The target is a pyridoxamine 5'-phosphate oxidase N-terminal domain-containing protein, and the binder is a 94-residue minibinder. Every structure and outcome here is computed, and none has been measured.

Target sequence: MELPELAKTLLAGKNFATIATLMPSGAPQASVIWIDAEGDTIVFNTAEGRIKPNNMRRDARVAITVHNAENPYQQAMIQGHVTEMVHEGAEEHIDAMAKKYMGVDSYPFRQEGEQRVIVRIVADKVGLMDP

Starting design: NTEEQFFDLMFMAGGLASGKDAKEAAKFFKLLNKERNEKFKELEESGGSEAARDKIYSEMIPELSELARELRQGASPEIMRRYIDRLLSILRNQ

Prediction cannot place the starting design on the target with confidence. It is the first current lead, and each variant is made from, and compared with, whichever design holds that role.

Problem. E4F and M12L alter the binder's first helix, where neither Glu4 nor Met12 has a reliable partner. How does this variant fare?

Solution. It is inferior by the score. Its position on the target is still uncertain, so no contact can explain the result.

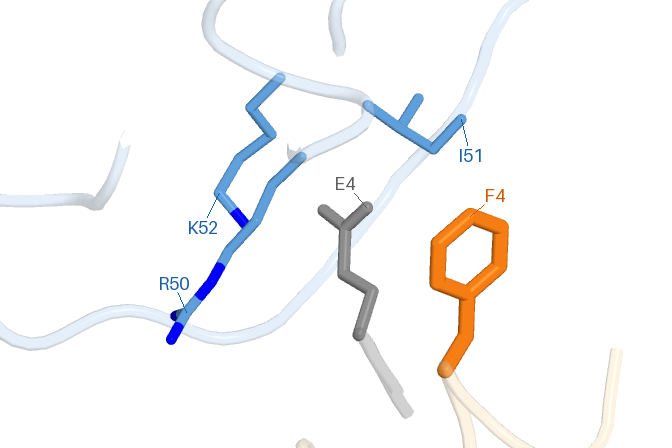
E4F beside target Arg50, Ile51 and Lys52, with the old side chain gray, the new one orange and target residues blue. Each close-up shows one of several predicted models, with close polar atoms joined by dashes; the text goes by what most predictions agree on, which may be fewer bonds.

Problem. What happens when E4M is paired with N33V in the second helix, both at sites without established contacts?

Solution. The pair is predicted to destabilize the complex. Both edits trade polar groups for hydrophobic ones, but with the placement unresolved, the cause is unclear.

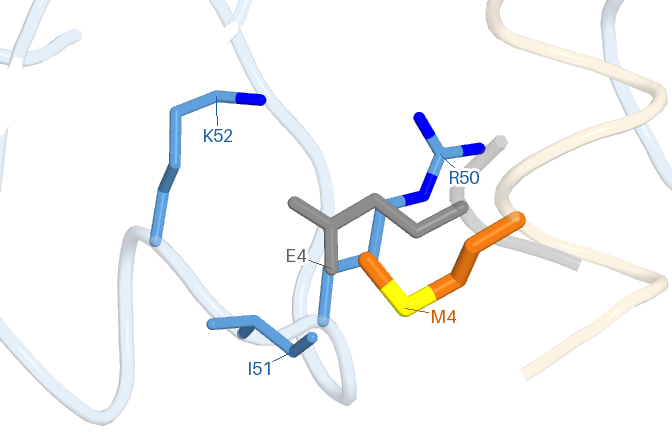
E4M beside target Arg50, Ile51 and Lys52.

Problem. G14A adds a methyl group to the first helix, where Gly14 has no known partner. What is the effect?

Solution. The variant is predicted to bind more weakly. Alanine usually suits a helix better than glycine, yet no dependable binding mode emerges.

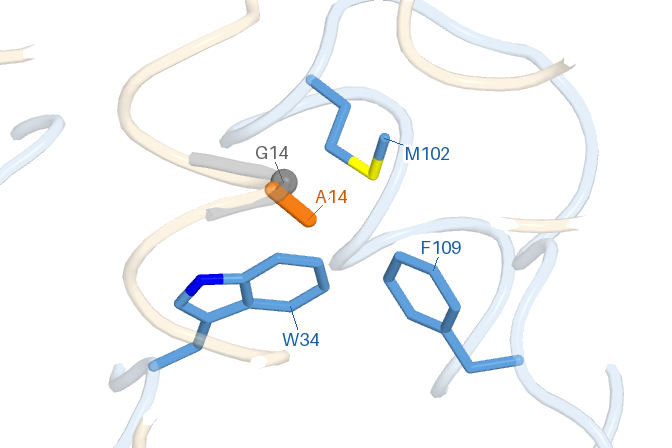
G14A with target Trp34, Met102 and Phe109.

Problem. F11E replaces the first helix's Phe11, which has no settled contacts, with an acid. How does it compare?

Solution. It is far superior by the score and becomes the current lead, now confidently placed. Glu11 lies against target Trp34, Tyr107 and Phe109, with a backbone hydrogen bond to Trp34 and another hydrogen bond to Tyr107. This aromatic pocket apparently suits a side chain whose carbon stem can lie along the rings while its tip accepts hydrogen bonds.

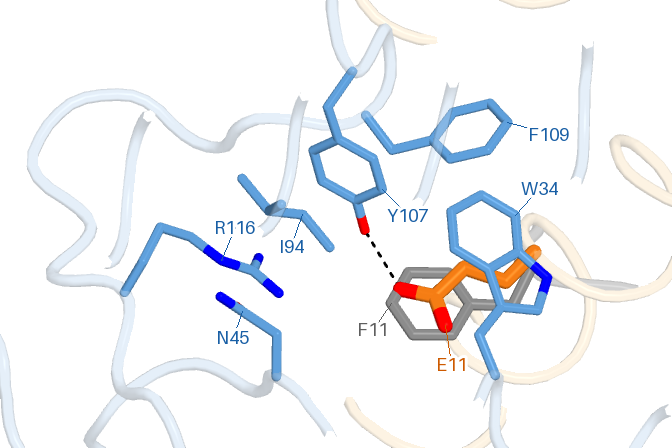
F11E among target Trp34, Asn45, Tyr107, Phe109 and Arg116.

Problem. Binder Glu4 now rests against target Arg50, Ile51 and Lys52, hydrogen-bonds to the backbone of the latter two, and forms a salt bridge with Lys52. Binder Gly15 grazes target Lys14, Phe16, Tyr101 and Met102. What do E4I and G15V do together?

Solution. Predicted binding is much weaker. The binder shifts, leaving Ile4 with only target Ile51, while Val15 meets target Phe16, Val32, Ile33 and Trp34. Binder Glu11 gains salt bridges to target Arg50 and Arg116, but binder Phe7 leaves target Phe109. Lost polar anchoring, added bulk or both could be responsible.

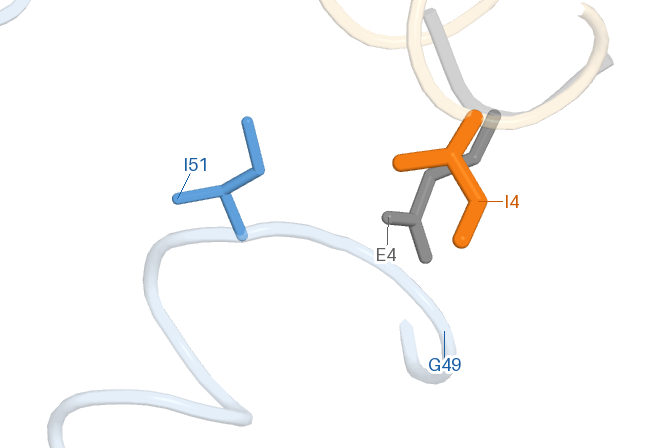
E4I near target Gly49 and Ile51, with the old binder laid onto the new pose.

Problem. E4G removes the side chain that ties binder Glu4 to target Arg50, Ile51 and Lys52. What follows?

Solution. The edit is predicted to destabilize the complex. Gly4 only brushes target Arg50, and the missing salt bridge and hydrogen bonds are the likely cost.

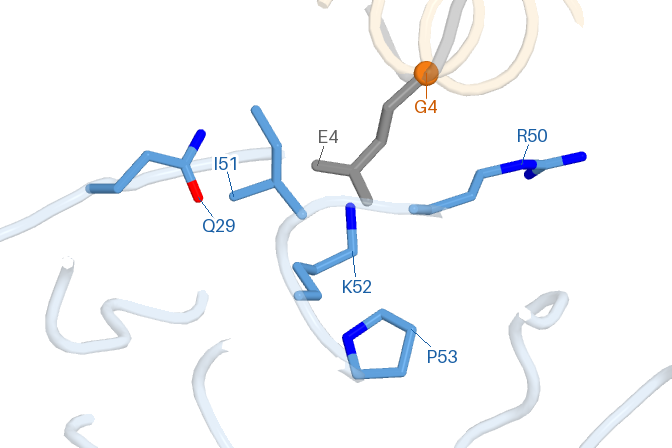
E4G with target Arg50, Ile51, Lys52 and Pro53.

Problem. Binder Met10, in the first helix, leans on target Phe109. How does M10Y fare?

Solution. The score rates it far inferior. Tyr10 still touches target Phe109 and binder Arg36 reaches target Gln111, but binder Glu11 loses Phe109 and binder Asn37 loses its bond to the target's Glu112 backbone. A rigid ring may disturb neighbors that flexible methionine accommodates.

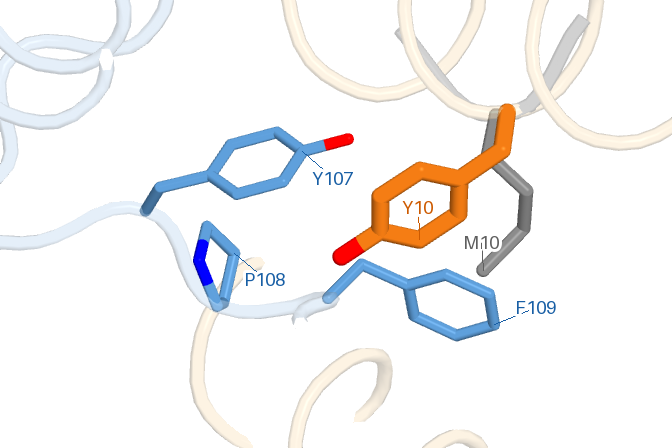
M10Y beside target Tyr107, Pro108 and Phe109.

Problem. Binder Glu3 hydrogen-bonds to target Gln111, and binder Gly15 lightly contacts target Lys14, Phe16, Tyr101 and Met102. What comes of E3L with G15M?

Solution. The variant is predicted to bind far more weakly. Leu3 gives up the hydrogen bond and lies against target Arg50, while Met15 presses on target Lys14, Phe16 and Tyr101. Both variants that enlarge position 15 fare badly, hinting at limited room, though neither isolates that change.

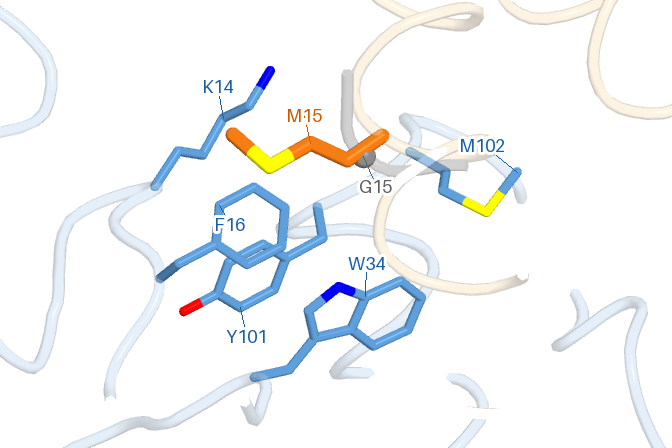
G15M among target Lys14, Phe16, Trp34, Tyr101 and Met102.

Problem. In the second helix, binder Asn37 hydrogen-bonds to the backbone of target Arg110 and Glu112. What does the similarly sized leucine of N37L do?

Solution. It is predicted to destabilize the complex greatly. Leu37 merely rests against target Gln111, and a new bond from binder Arg36 to Gln111 does not compensate. The loop's backbone probably needs a polar partner, which leucine cannot supply.

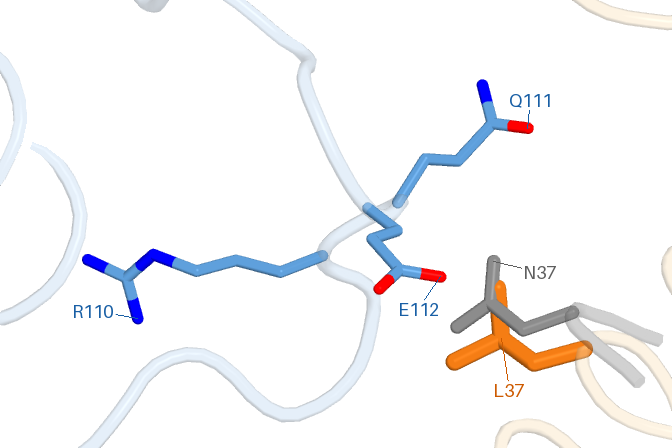
N37L beside target Arg110, Gln111 and Glu112.

Problem. Asn1, at the binder's tip, touches target Ile51. How does N1D compare?

Solution. The score is essentially unchanged, and the current lead stays. Asp1 keeps the same contact, which seems indifferent to the added charge.

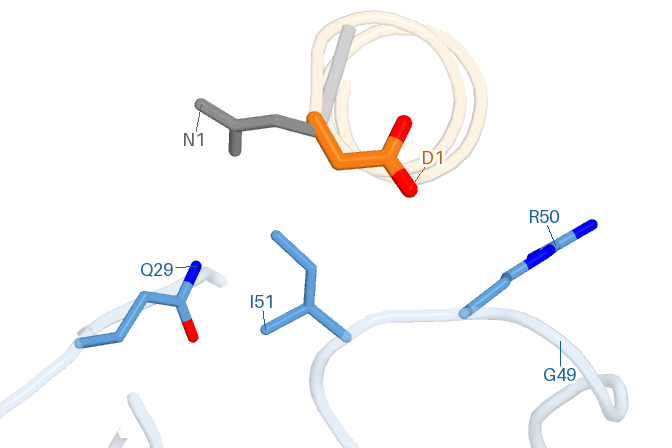
N1D near target Gly49, Arg50 and Ile51.

Problem. E4Q keeps the shape of binder Glu4, the salt-bridge partner of target Lys52, but removes its charge. What is the result?

Solution. Binding is predicted to be much weaker. Gln4 retains the bonds to the target's Ile51 and Lys52 backbone and adds one to target Gln29, but loses the salt bridge and the packing against target Arg50 and Ile51. Charge therefore seems important, although the contacts do not explain why glutamine costs more than glycine.

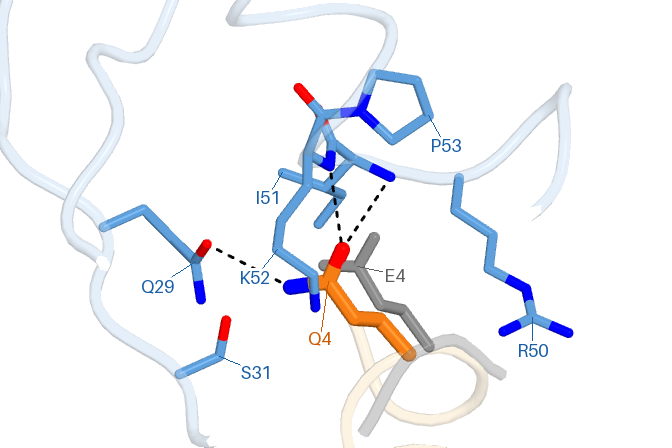
E4Q with target Gln29, Arg50, Ile51 and Lys52.

Problem. Binder Asp8 also forms a salt bridge with target Lys52. What happens when D8E lengthens it by one carbon?

Solution. This variant is inferior by the score. Glu8 keeps the bridge and adds a hydrogen bond to target Ser31, while binder Glu3 loses target Gln111. The longer acid may nudge the first helix out of its preferred position.

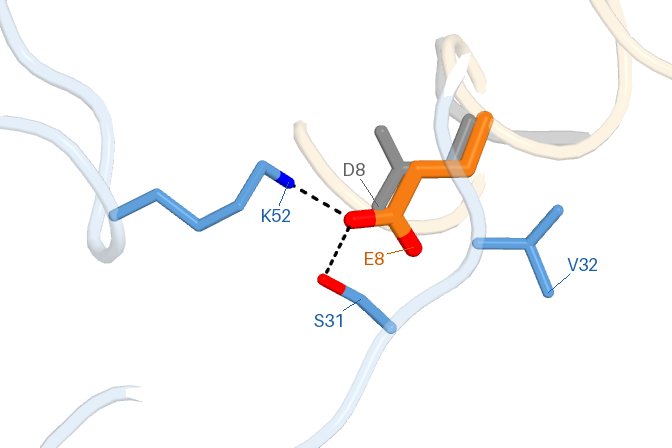
D8E beside target Ser31, Val32 and Lys52.

Problem. Binder Met10 contacts target Phe109, and binder Glu11 sits among target Trp34, Tyr107 and Phe109. How do M10F and E11D fare together?

Solution. Strong destabilization of the complex is predicted. Phe10 still meets target Phe109, while Asp11 keeps its hydrogen bonds but loses that ring. The shorter acid may lack reach, but M10Y alone broke the same contact, so the aromatic edit could equally be responsible.

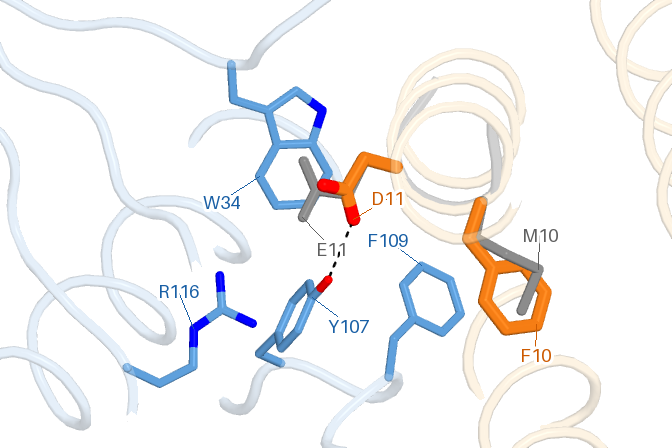
E11D and M10F with target Trp34, Tyr107, Phe109 and Arg116.

Problem. On the second helix, binder Ala26 skims target Val104, and binder Lys41 scarcely reaches target Glu112. What do A26D and K41R do?

Solution. The variant is predicted to bind more tightly and becomes the current lead, carrying both edits alongside F11E. Asp26 settles against target Val104, and Arg41 forms a salt bridge with target Glu112. Between them, binder Phe29 gains target Met102 and Pro108, and binder Lys30 hydrogen-bonds to target Ser106. The helix appears better seated, though neither edit can be credited separately.

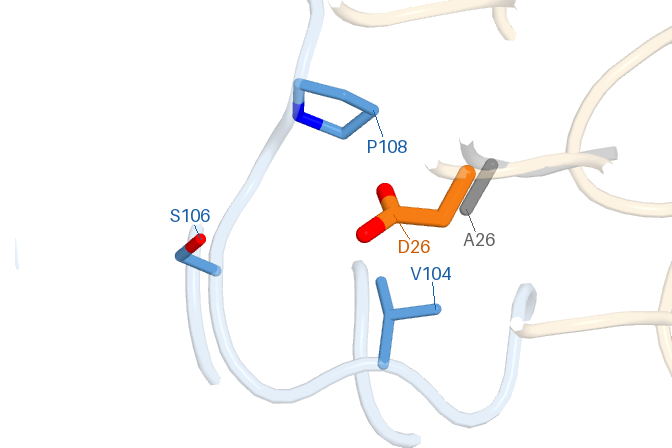
A26D near target Val104, Ser106 and Pro108.

Problem. Binder Gly14 lies just within reach of target Tyr101, Met102 and Phe109. Binder Asn33 rests on target Pro108 and Phe109 and bonds to the backbone of Pro108 and Arg110. How does G14A with N33S compare?

Solution. It is far inferior by the score. Ala14 presses against target Met102 and Phe109, and Ser33 loses the bond to target Arg110. Binder Phe29 leaves target Met102 and Pro108, and binder Ser18 loses its hydrogen bond to target Lys14. Serine may be too short, and the methyl may crowd the interface.

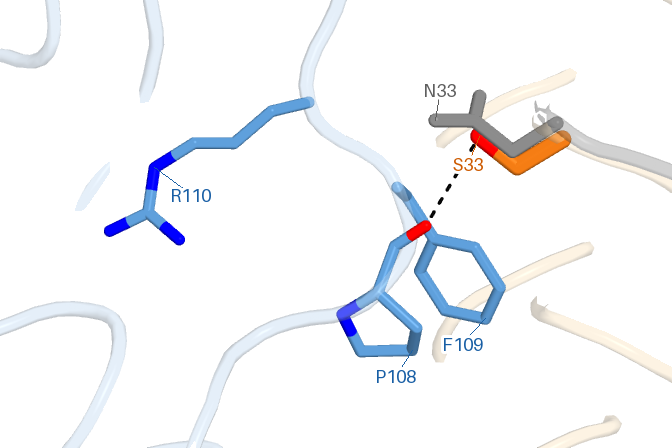
N33S beside target Pro108, Phe109 and Arg110.

Problem. Binder Arg36 hydrogen-bonds to the target's Arg110 backbone. What results from R36M together with G14A, at the glycine near target Met102 and Phe109?

Solution. The pair is predicted to bind more weakly. Met36 cannot make that bond and only grazes target Gln111. Ala14 again meets target Met102 and Phe109, while binder Phe29 loses Met102. Either edit might account for the decline.

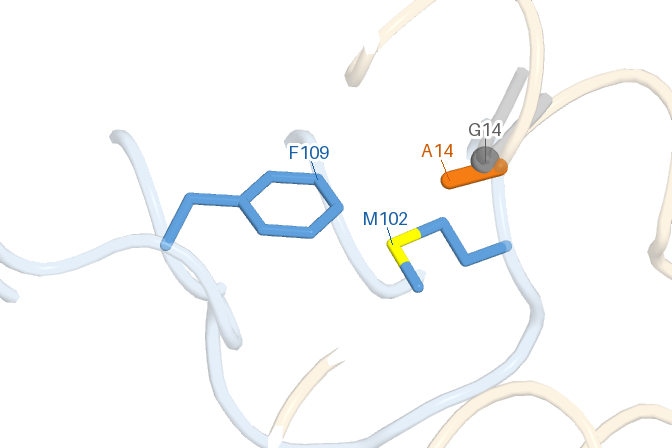
G14A against target Met102 and Phe109.

Problem. Binder Phe29 nestles against target Met102, Pro108 and Phe109, while binder Arg36 holds the target's Arg110 backbone. What is the effect of F29H with R36S?

Solution. These edits are predicted to destabilize the complex severely. His29 keeps the same neighbors, but Ser36 loses the backbone bond, and binder Glu3 loses target Gln111. A polar ring may suit this hydrophobic patch poorly, though its share of the loss is unknown.

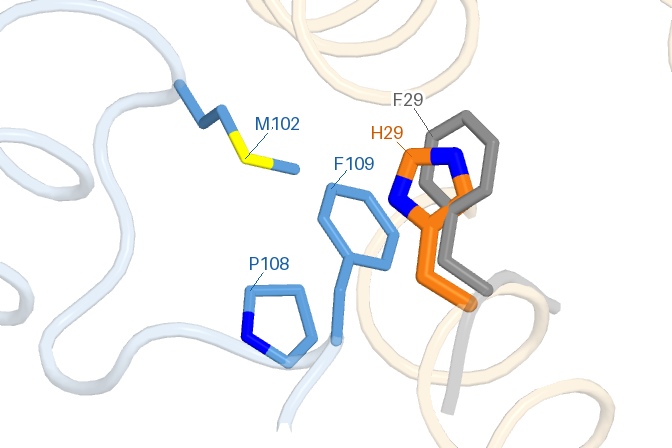
F29H among target Met102, Pro108 and Phe109.

Problem. E11K reverses the binder's charge among target Trp34, Tyr107 and Phe109, and F29S removes the ring touching target Met102, Pro108 and Phe109. How does the variant fare?

Solution. By the score, it is greatly inferior. Lys11 loses the Tyr107 hydrogen bond and the Phe109 contact, and although it bonds to the target's Asn45 backbone, its charge lies near target Arg50 and Arg116. Ser29 loses target Met102. Repulsion and reduced hydrophobic contact are both plausible causes.

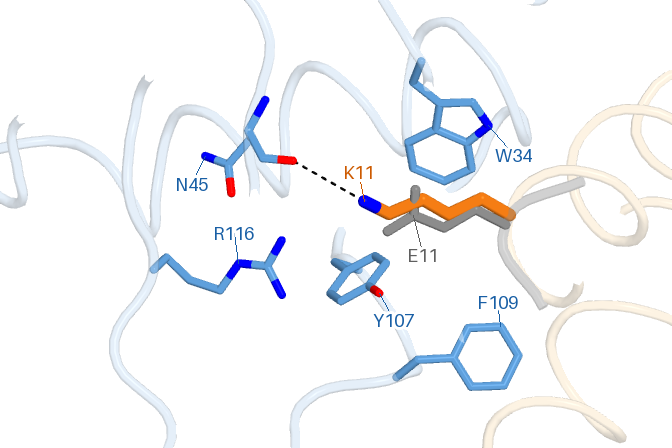
E11K with target Trp34, Asn45, Tyr107, Phe109 and Arg116.

Problem. What does G14A do alone in the current lead, where binder Gly14 only skirts target Tyr101, Met102 and Phe109?

Solution. Much weaker binding is predicted. Ala14 contacts target Met102 and Phe109, but binder Phe29 loses target Met102 and Pro108, and binder Lys30 loses target Ser106. The methyl seems to wedge the second helix away. This edit could thus explain the losses in its earlier pairings, leaving the effects of N33S and R36M uncertain.

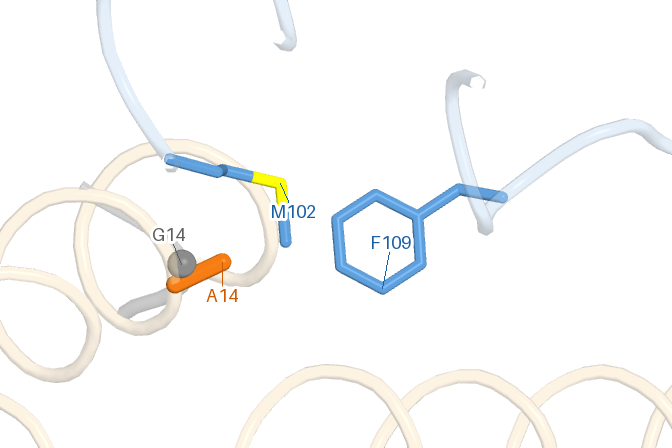
G14A beside target Met102 and Phe109.

The best design overall carries F11E, A26D and K41R. It is far superior to the start by the score, and its predicted interface is confident.

Final design: NTEEQFFDLMEMAGGLASGKDAKEADKFFKLLNKERNEKFRELEESGGSEAARDKIYSEMIPELSELARELRQGASPEIMRRYIDRLLSILRNQ

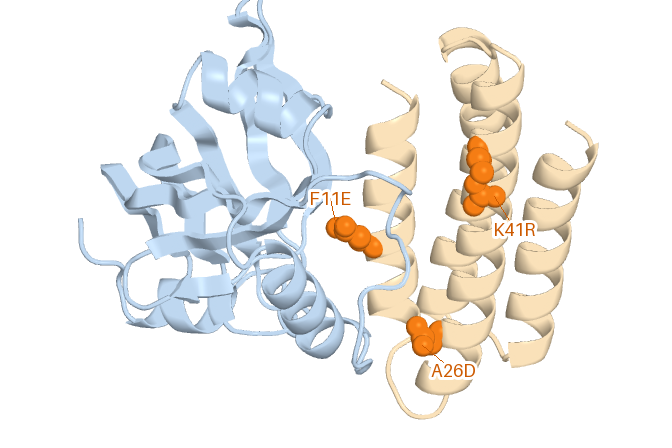
The final complex, with the target pale blue, the binder pale orange and side chains that differ from the start as orange spheres.

The predictions favor a binder whose first helix places Glu11 among target Trp34, Tyr107 and Phe109, and offers target Lys52 two acids, Glu4 and the shorter Asp8. On the second helix, they favor Asn37 to hydrogen-bond with the target's Arg110 to Glu112 backbone, and the pairing of Asp26 by target Val104 with Arg41 opposite target Glu112. Binder Phe29 covers the hydrophobic patch at target Met102, Pro108 and Phe109, and binder Asn33 and Arg36 add backbone bonds, though none of these was tested alone.

The predictions disfavor neutralizing binder position 4, making position 37 hydrophobic, putting a ring in place of Met10, or adding even a methyl to Gly14. On evidence from paired edits only, they also disfavor bulk at position 15 and a positive charge at position 11.